The binder, a 65-residue minibinder, covered a largely hydrophobic helical face of the Lactococcus cell fate regulator YlbF, together with an exposed strand beside it. Nothing was tested for binding in the laboratory: structures and outcomes alike were computed predictions.

Target: MAKLHLHFADENIIALDDLADDLSHRFLDLAVVKAYTAKKLAFDSDDALQGKLRTLTENQAYIAHRPEIRSLQKELMMTDEIFQLKLAENDVQGALSELVIKIAGVISADISVDEHLPLKKGGHHGKKHTCGG

Starting design: QYAIFRLTIKKGGKEFEATVNFHPYFYYYDEDDDPFFPPPFDFKKFLKKLIRNLIKLWRLAKKAQ

Backbone model:
């Protein structure tokens, strides 16, 4: 990758927009992002799967009283296409985190970047996540 | 996946902080009230917000000197 050297100027808003465009194109060209994009397109285009997801969403208020809706939720959570999309998303998250750290470092070596786990703790998945930062 | 990027700079005995959020489609995987279908993620918009917040933090740190 070419060396990214930002010369910070107070009035260069056009340069910021152009830099954001260039970084976005380069990010989207990463292999892990292309893989995610392909899986997302397949996910969005899977009419049977999307129909099931819509049914779950439309009936979510009744899930406690409807065994068939609970069964649908469980089926969707075990769907390989959804699982593979989640794995690809995790890879994109890793690439995004590296990019954030790199951009922050170019602006100032004194900036610390921390990635925090989900803020909601009311819905337990059987194990608690440790908030270590 | 739900991620918050916390950006912190310490200068002159002071600490300044900003956050930028990442909201992918499966950000709502827990069984609470989160939907399965979040809006599309706009990488350009995210990057512009990130860079603006970083510049803001840097400027605040310079003033604290």

The binder's first strand paired with target residues S112 to H116, its helix lay between target L16 and I107, and a long loop passed over target E89.

## Positions 34 and 48

D34→S with K48→R was predicted to be tolerated, leaving the starting design in place. Arginine preserved the salt bridge to target D17 but gave up packing on A20. Serine found no stable partner where aspartate had only grazed the target.

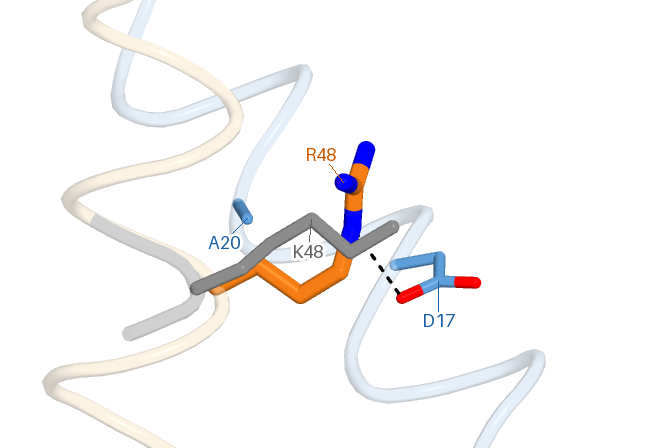
K48→R beside target D17 and A20, with the old side chain gray, the new one orange and target residues blue. Only one of the repeated predictions is pictured each time, with dashes for its possible hydrogen bonds; the discussion ignores those that don't recur across predictions.

## Positions 4 and 5

I4→R with F5→Y was predicted to be advantageous and was carried forward. In the paired strand, R4 kept the backbone hydrogen bond to target H116 and added packing against it. Y5 retained phenylalanine's contacts with target L96, S97, V100 and E115 while gaining hydrogen bonds to Q93 and S97. A hydroxyl-bearing ring plausibly suited this partly polar patch, though either replacement could have contributed.

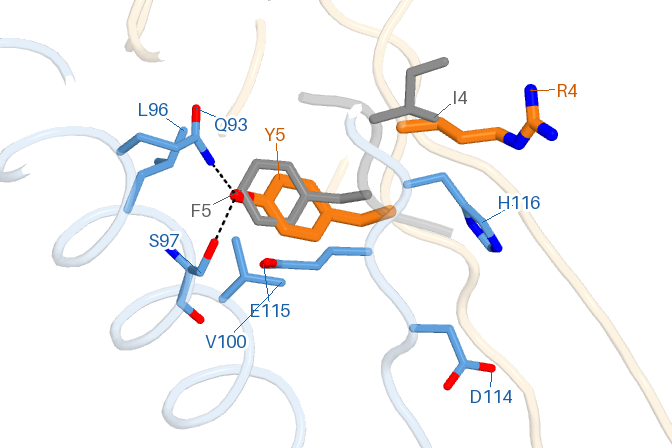
I4→R and F5→Y with target Q93, S97, V100 and H116.

## Positions 5, 11 and 29

The prediction for Y5→K, K11→R and Y29→I was severely damaging. Y5 had been well embedded, K11 had paired with target D110, and Y29 had been peripheral. The mutant could not be placed reliably, so its contacts offered no explanation.

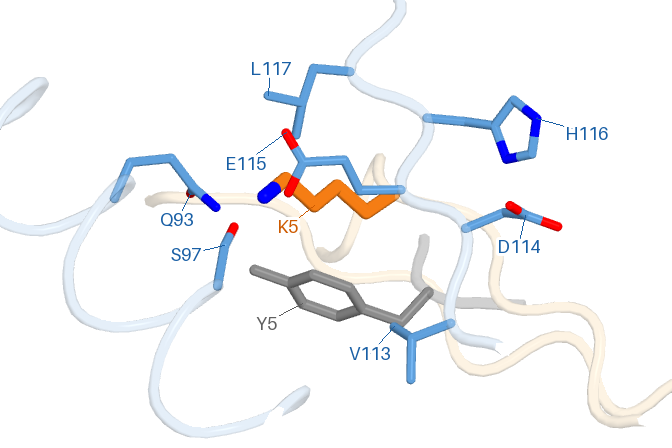
Y5→K, laid onto the earlier design's pose, near target Q93, S97 and E115.

## Positions 2, 29 and 46

Y2→F, Y29→W and F46→V together were predicted to be very damaging. F2 picked up target L119, and W29 merely brushed target K40 and D44. In the helix, V46 lost phenylalanine's packing on target L96 and V100, probably because valine was too short.

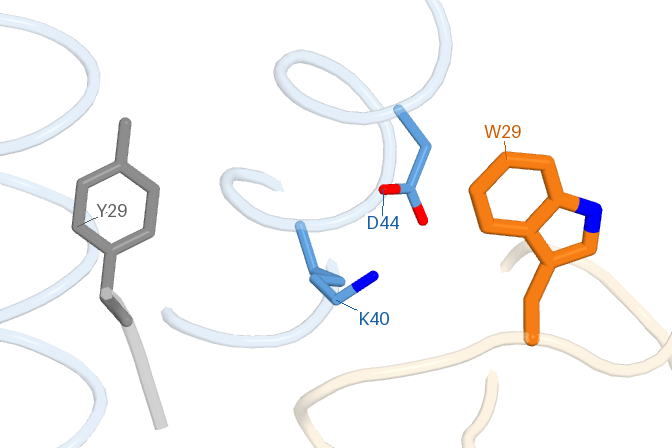
Y29→W near target K40 and D44, with the old binder laid onto the new pose.

## Positions 5, 33 and 43

The mutant carrying Y5→K, D33→V and F43→L was predicted to be damaging. K5 formed a salt bridge with target E115, but lost tyrosine's hydrogen bond to Q93 and packing on L96 and V100. L43 exchanged target L96 for L28, while position 33 remained unengaged.

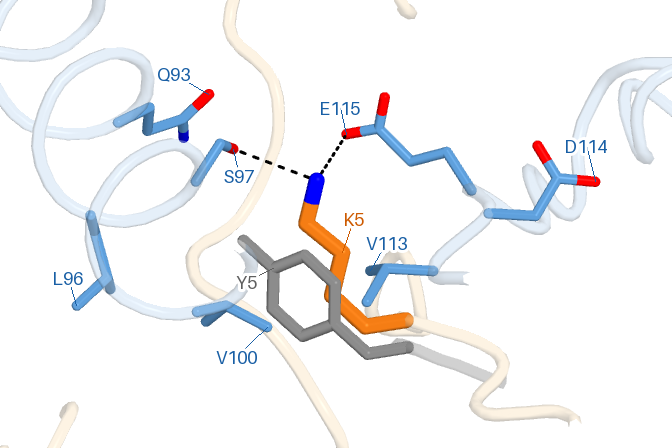
Y5→K among target Q93, S97, V100 and E115.

## Positions 5, 25 and 27

Combining Y5→D, Y25→Q and Y27→R was predicted to be severely damaging. D5 still hydrogen-bonded to target S97 but abandoned L96 and V100, and brought a negative charge close to E115. In the loop, R27 lost tyrosine's contact with target K120, and Q25 was as marginal as its predecessor.

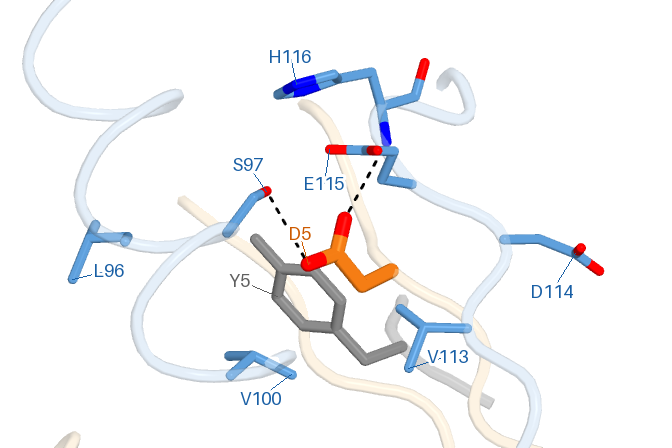
Y5→D with target L96, S97, V100 and E115.

## Positions 46 and 52

F46→V with R52→Y was predicted to be very damaging. Y52 rested on target L16 as arginine had, whereas V46 lost V100 and scarcely reached L96. The binder shifted, and Y5 also left target V100, again suggesting that this patch needed a bulky residue at 46.

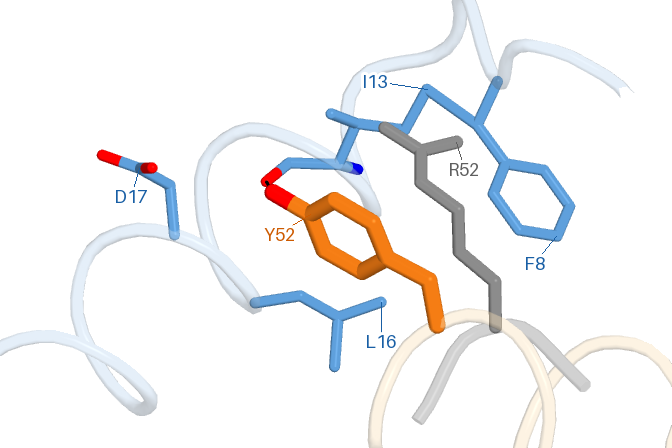
R52→Y near target F8, L16 and D17.

## Positions 34, 36 and 51

D34→L, F36→Y and I51→M were predicted to be advantageous, and this mutant became the best design so far. L34 packed on target L56 and Q60, where aspartate had only skimmed T57. The binder's Y36 traded hydrophobic packing for a backbone hydrogen bond to target K86, and M51 added A20 to its contacts with target L16 and L19. Better nonpolar coverage may have helped, but no replacement was tested alone.

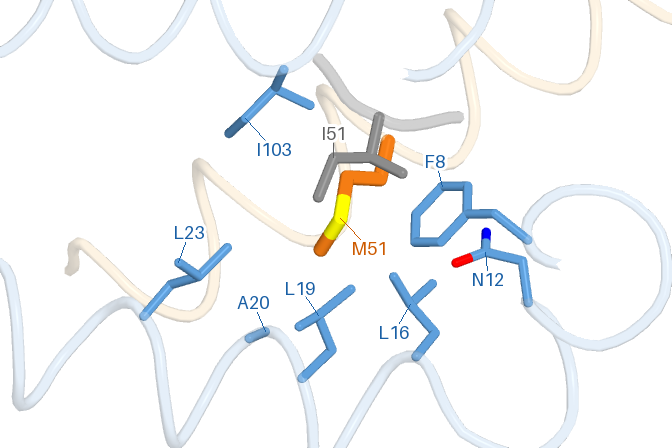
I51→M against target L16, L19 and A20.

## Positions 22, 30 and 48

For F22→D, D30→Q and K48→D, the predicted effect was strongly damaging. D22 lost the ring's packing on target Q93 and L96, and Q30 let go of target K120. D48 replaced a salt bridge to target D17 with a like charge, presumably a repulsive one.

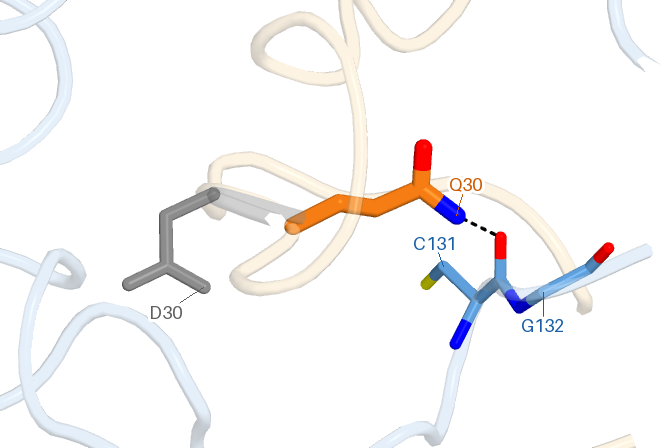
D30→Q near target C131 and G132, with the old binder laid onto the new pose.

## Positions 5 and 30

Y5→K with D30→Y was predicted to be very damaging. Lysine again paired with target E115 at the expense of Q93, L96 and V100, so the salt bridge seemed a poor substitute for the ring. Y30 lost target K120 and only grazed M77.

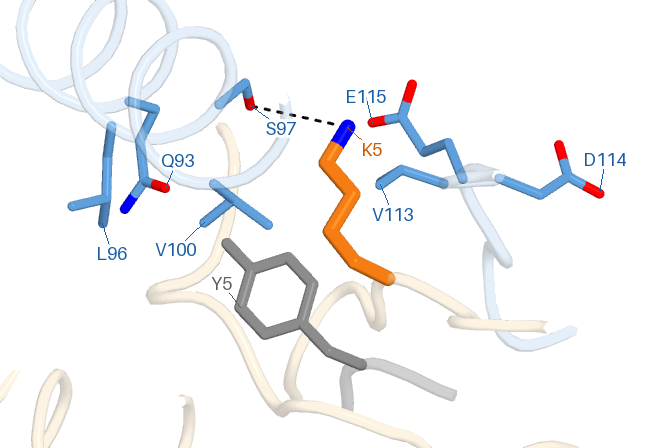
Y5→K with target Q93, L96, V100 and E115.

## Positions 31 and 33

E31→S and D33→K were predicted to be tolerated, and the best design so far stood. Before and after, these loop positions at most brushed target Q73 or M77, which probably explained their indifference to charge.

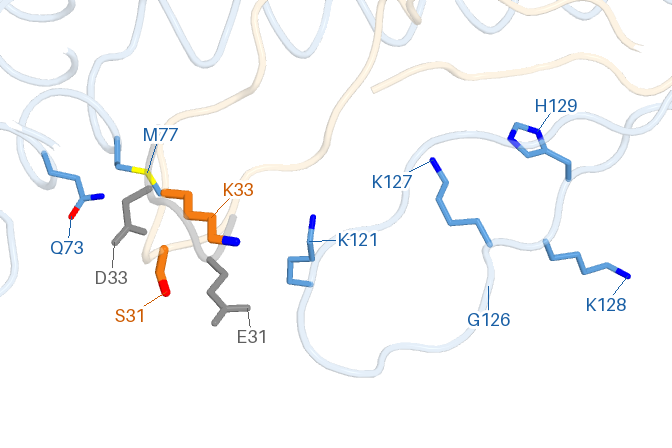
E31→S and D33→K near target Q73 and M77.

## Positions 44 and 47

The pairing of K44→R and L47→P was predicted to be severely damaging. R44 moved toward target S24 and L28, losing lysine's salt bridges to D17 and D21. P47 still touched target L23 and gained neighbours, but proline lacks an amide hydrogen and may have distorted the helix.

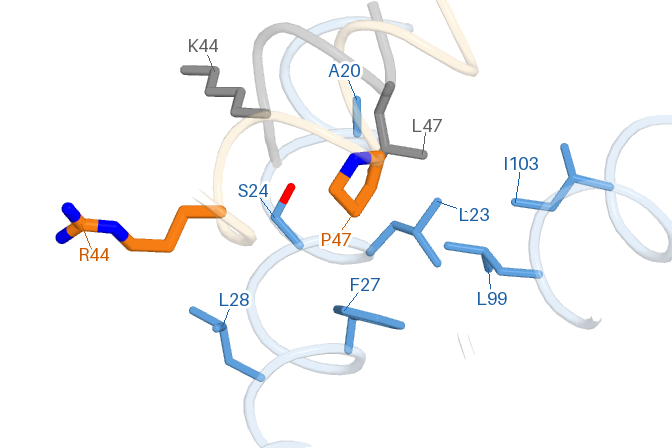
K44→R and L47→P with target L23, S24, F27 and L28.

## Positions 24, 37 and 55

P24→M, F37→I and I55→R were predicted to be damaging. M24 swapped target P118 for E89, and R55 stayed against target F8. I37 lost the ring's packing on target F43, L85 and K86, perhaps loosening the loop, which also lost backbone hydrogen bonds.

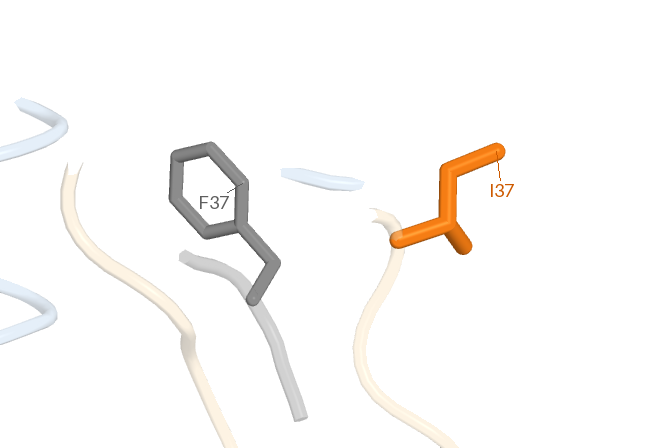
F37→I, with the old binder laid onto the new pose and no target residue close enough to draw.

## Positions 5 and 46

A strongly damaging effect was predicted for Y5→E with F46→M. E5 kept a hydrogen bond to target S97 but sat against the like-charged E115, while M46 retained only target L96. Neither reached target V100, suggesting that flexible chains could not stand in for the rings.

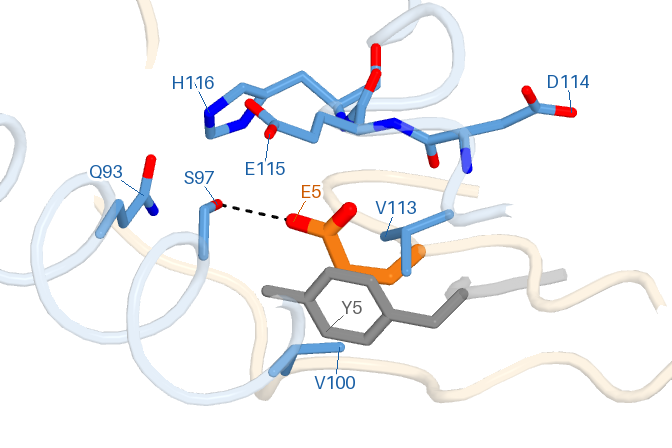
Y5→E beside target S97, V100 and E115.

## Positions 25, 31 and 37

Y25→L, E31→S and F37→G were predicted to be damaging. Y25 had by now settled against target Y36, E89, V92 and Q93, of which leucine kept only V92. G37 left the hydrophobic patch around target F43 and L85. E31→S, previously tolerated and making no contact here, seemed the least likely cause.

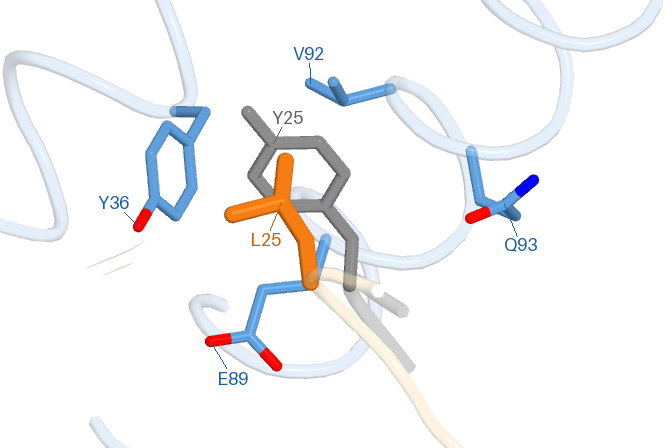
Y25→L with target Y36, E89, V92 and Q93.

## Positions 28, 33 and 43

The mutant with Y28→L, D33→K and F43→V was predicted to be advantageous and became the best design so far. The binder's L28 packed on target K120, which tyrosine had only brushed, while K33 stayed peripheral. V43 kept target S24 and F27 but released L96 and L99, and the binder's L47 took up L99. Valine may have allowed repacking, although the similarly trimmed F43→L had appeared in a damaging mutant, and neither was isolated.

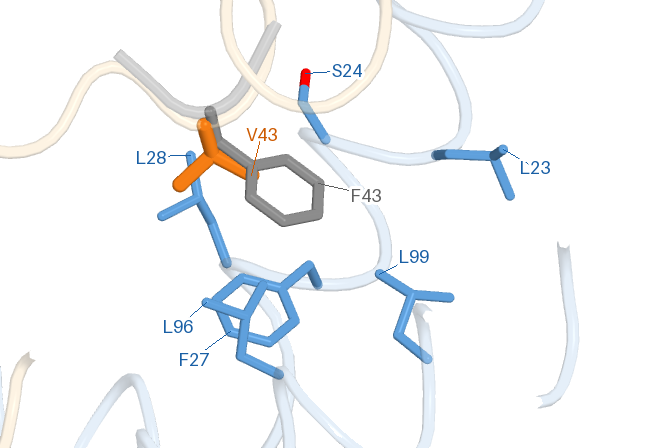
F43→V with target S24, F27, L96 and L99.

## Positions 40, 45 and 53

P40→L, K45→S and N53→E were predicted to be damaging. None of the original residues had steadily contacted the target, and only L40 gained a partner, target K40. These contacts did not explain the result, though removing proline may have relaxed the loop, where Y25 lost its backbone hydrogen bond to target Q93.

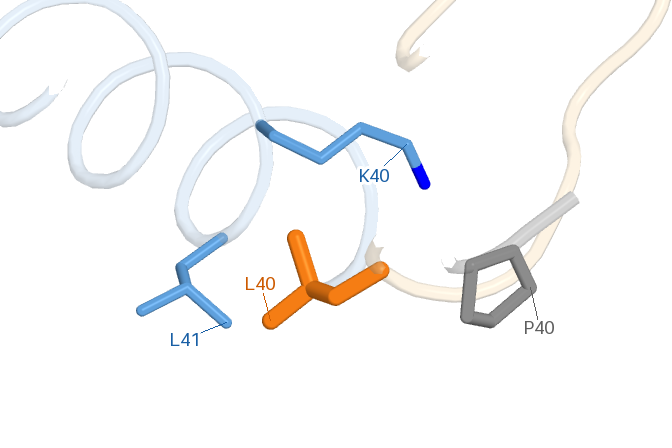
P40→L beside target K40 and L41.

## Positions 6, 25 and 41

Together, R6→T, Y25→L and F41→R were predicted to be damaging. T6 preserved the backbone pairing with target D114. L25 held only target E89 out of tyrosine's broad footprint, and R41 lost phenylalanine's packing on target L96, a poor partner for a charge.

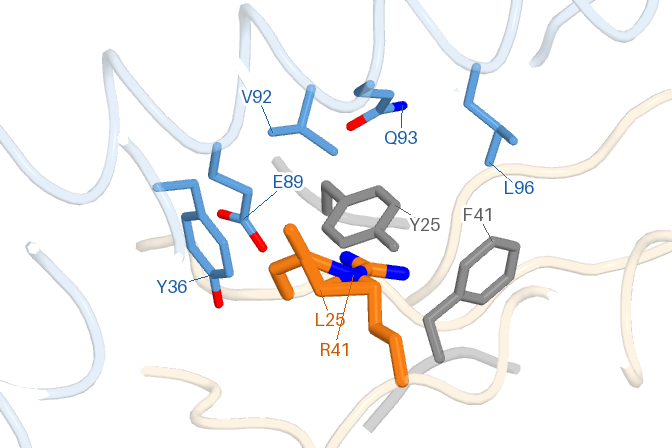
Y25→L and F41→R with target E89, V92, Q93 and L96.

## What the target wants

The overall best design carried I4→R, F5→Y, Y28→L, D33→K, D34→L, F36→Y, F43→V and I51→M. It was predicted to be far better than the start, with a confidently modelled interface.

Final design: QYARYRLTIKKGGKEFEATVNFHPYFYLYDEDKLPYFPPPFDVKKFLKKLMRNLIKLWRLAKKAQ

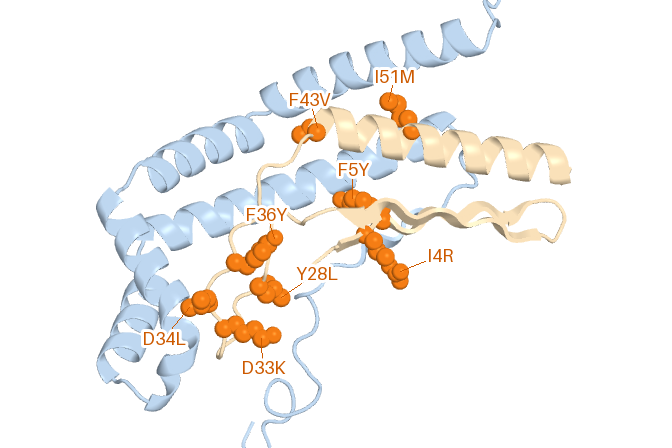
The final complex, target pale blue and binder pale orange, with side chains that differ from the start as orange spheres.

The predictions favored a binder strand paired through positions 4, 6 and 8 with target H116, D114 and S112, with tyrosine at 5 bridging the polar Q93 and S97 and the hydrophobic V100. They favored aromatic rings at binder positions 22, 25, 41 and 46 around target L96, and at 37 against target F43 and L85. Aliphatic residues suited loop positions 28 and 34 and the helix face at 43, 47, 50, 51 and 54, with positive charges at 44 and 48 facing target D17 and D21.

The replacements to avoid, inferred from mutants that always combined several, were charges at 5, 22 or 41, smaller side chains at 25, 37 or 46, an acid at 48 and proline within the helix.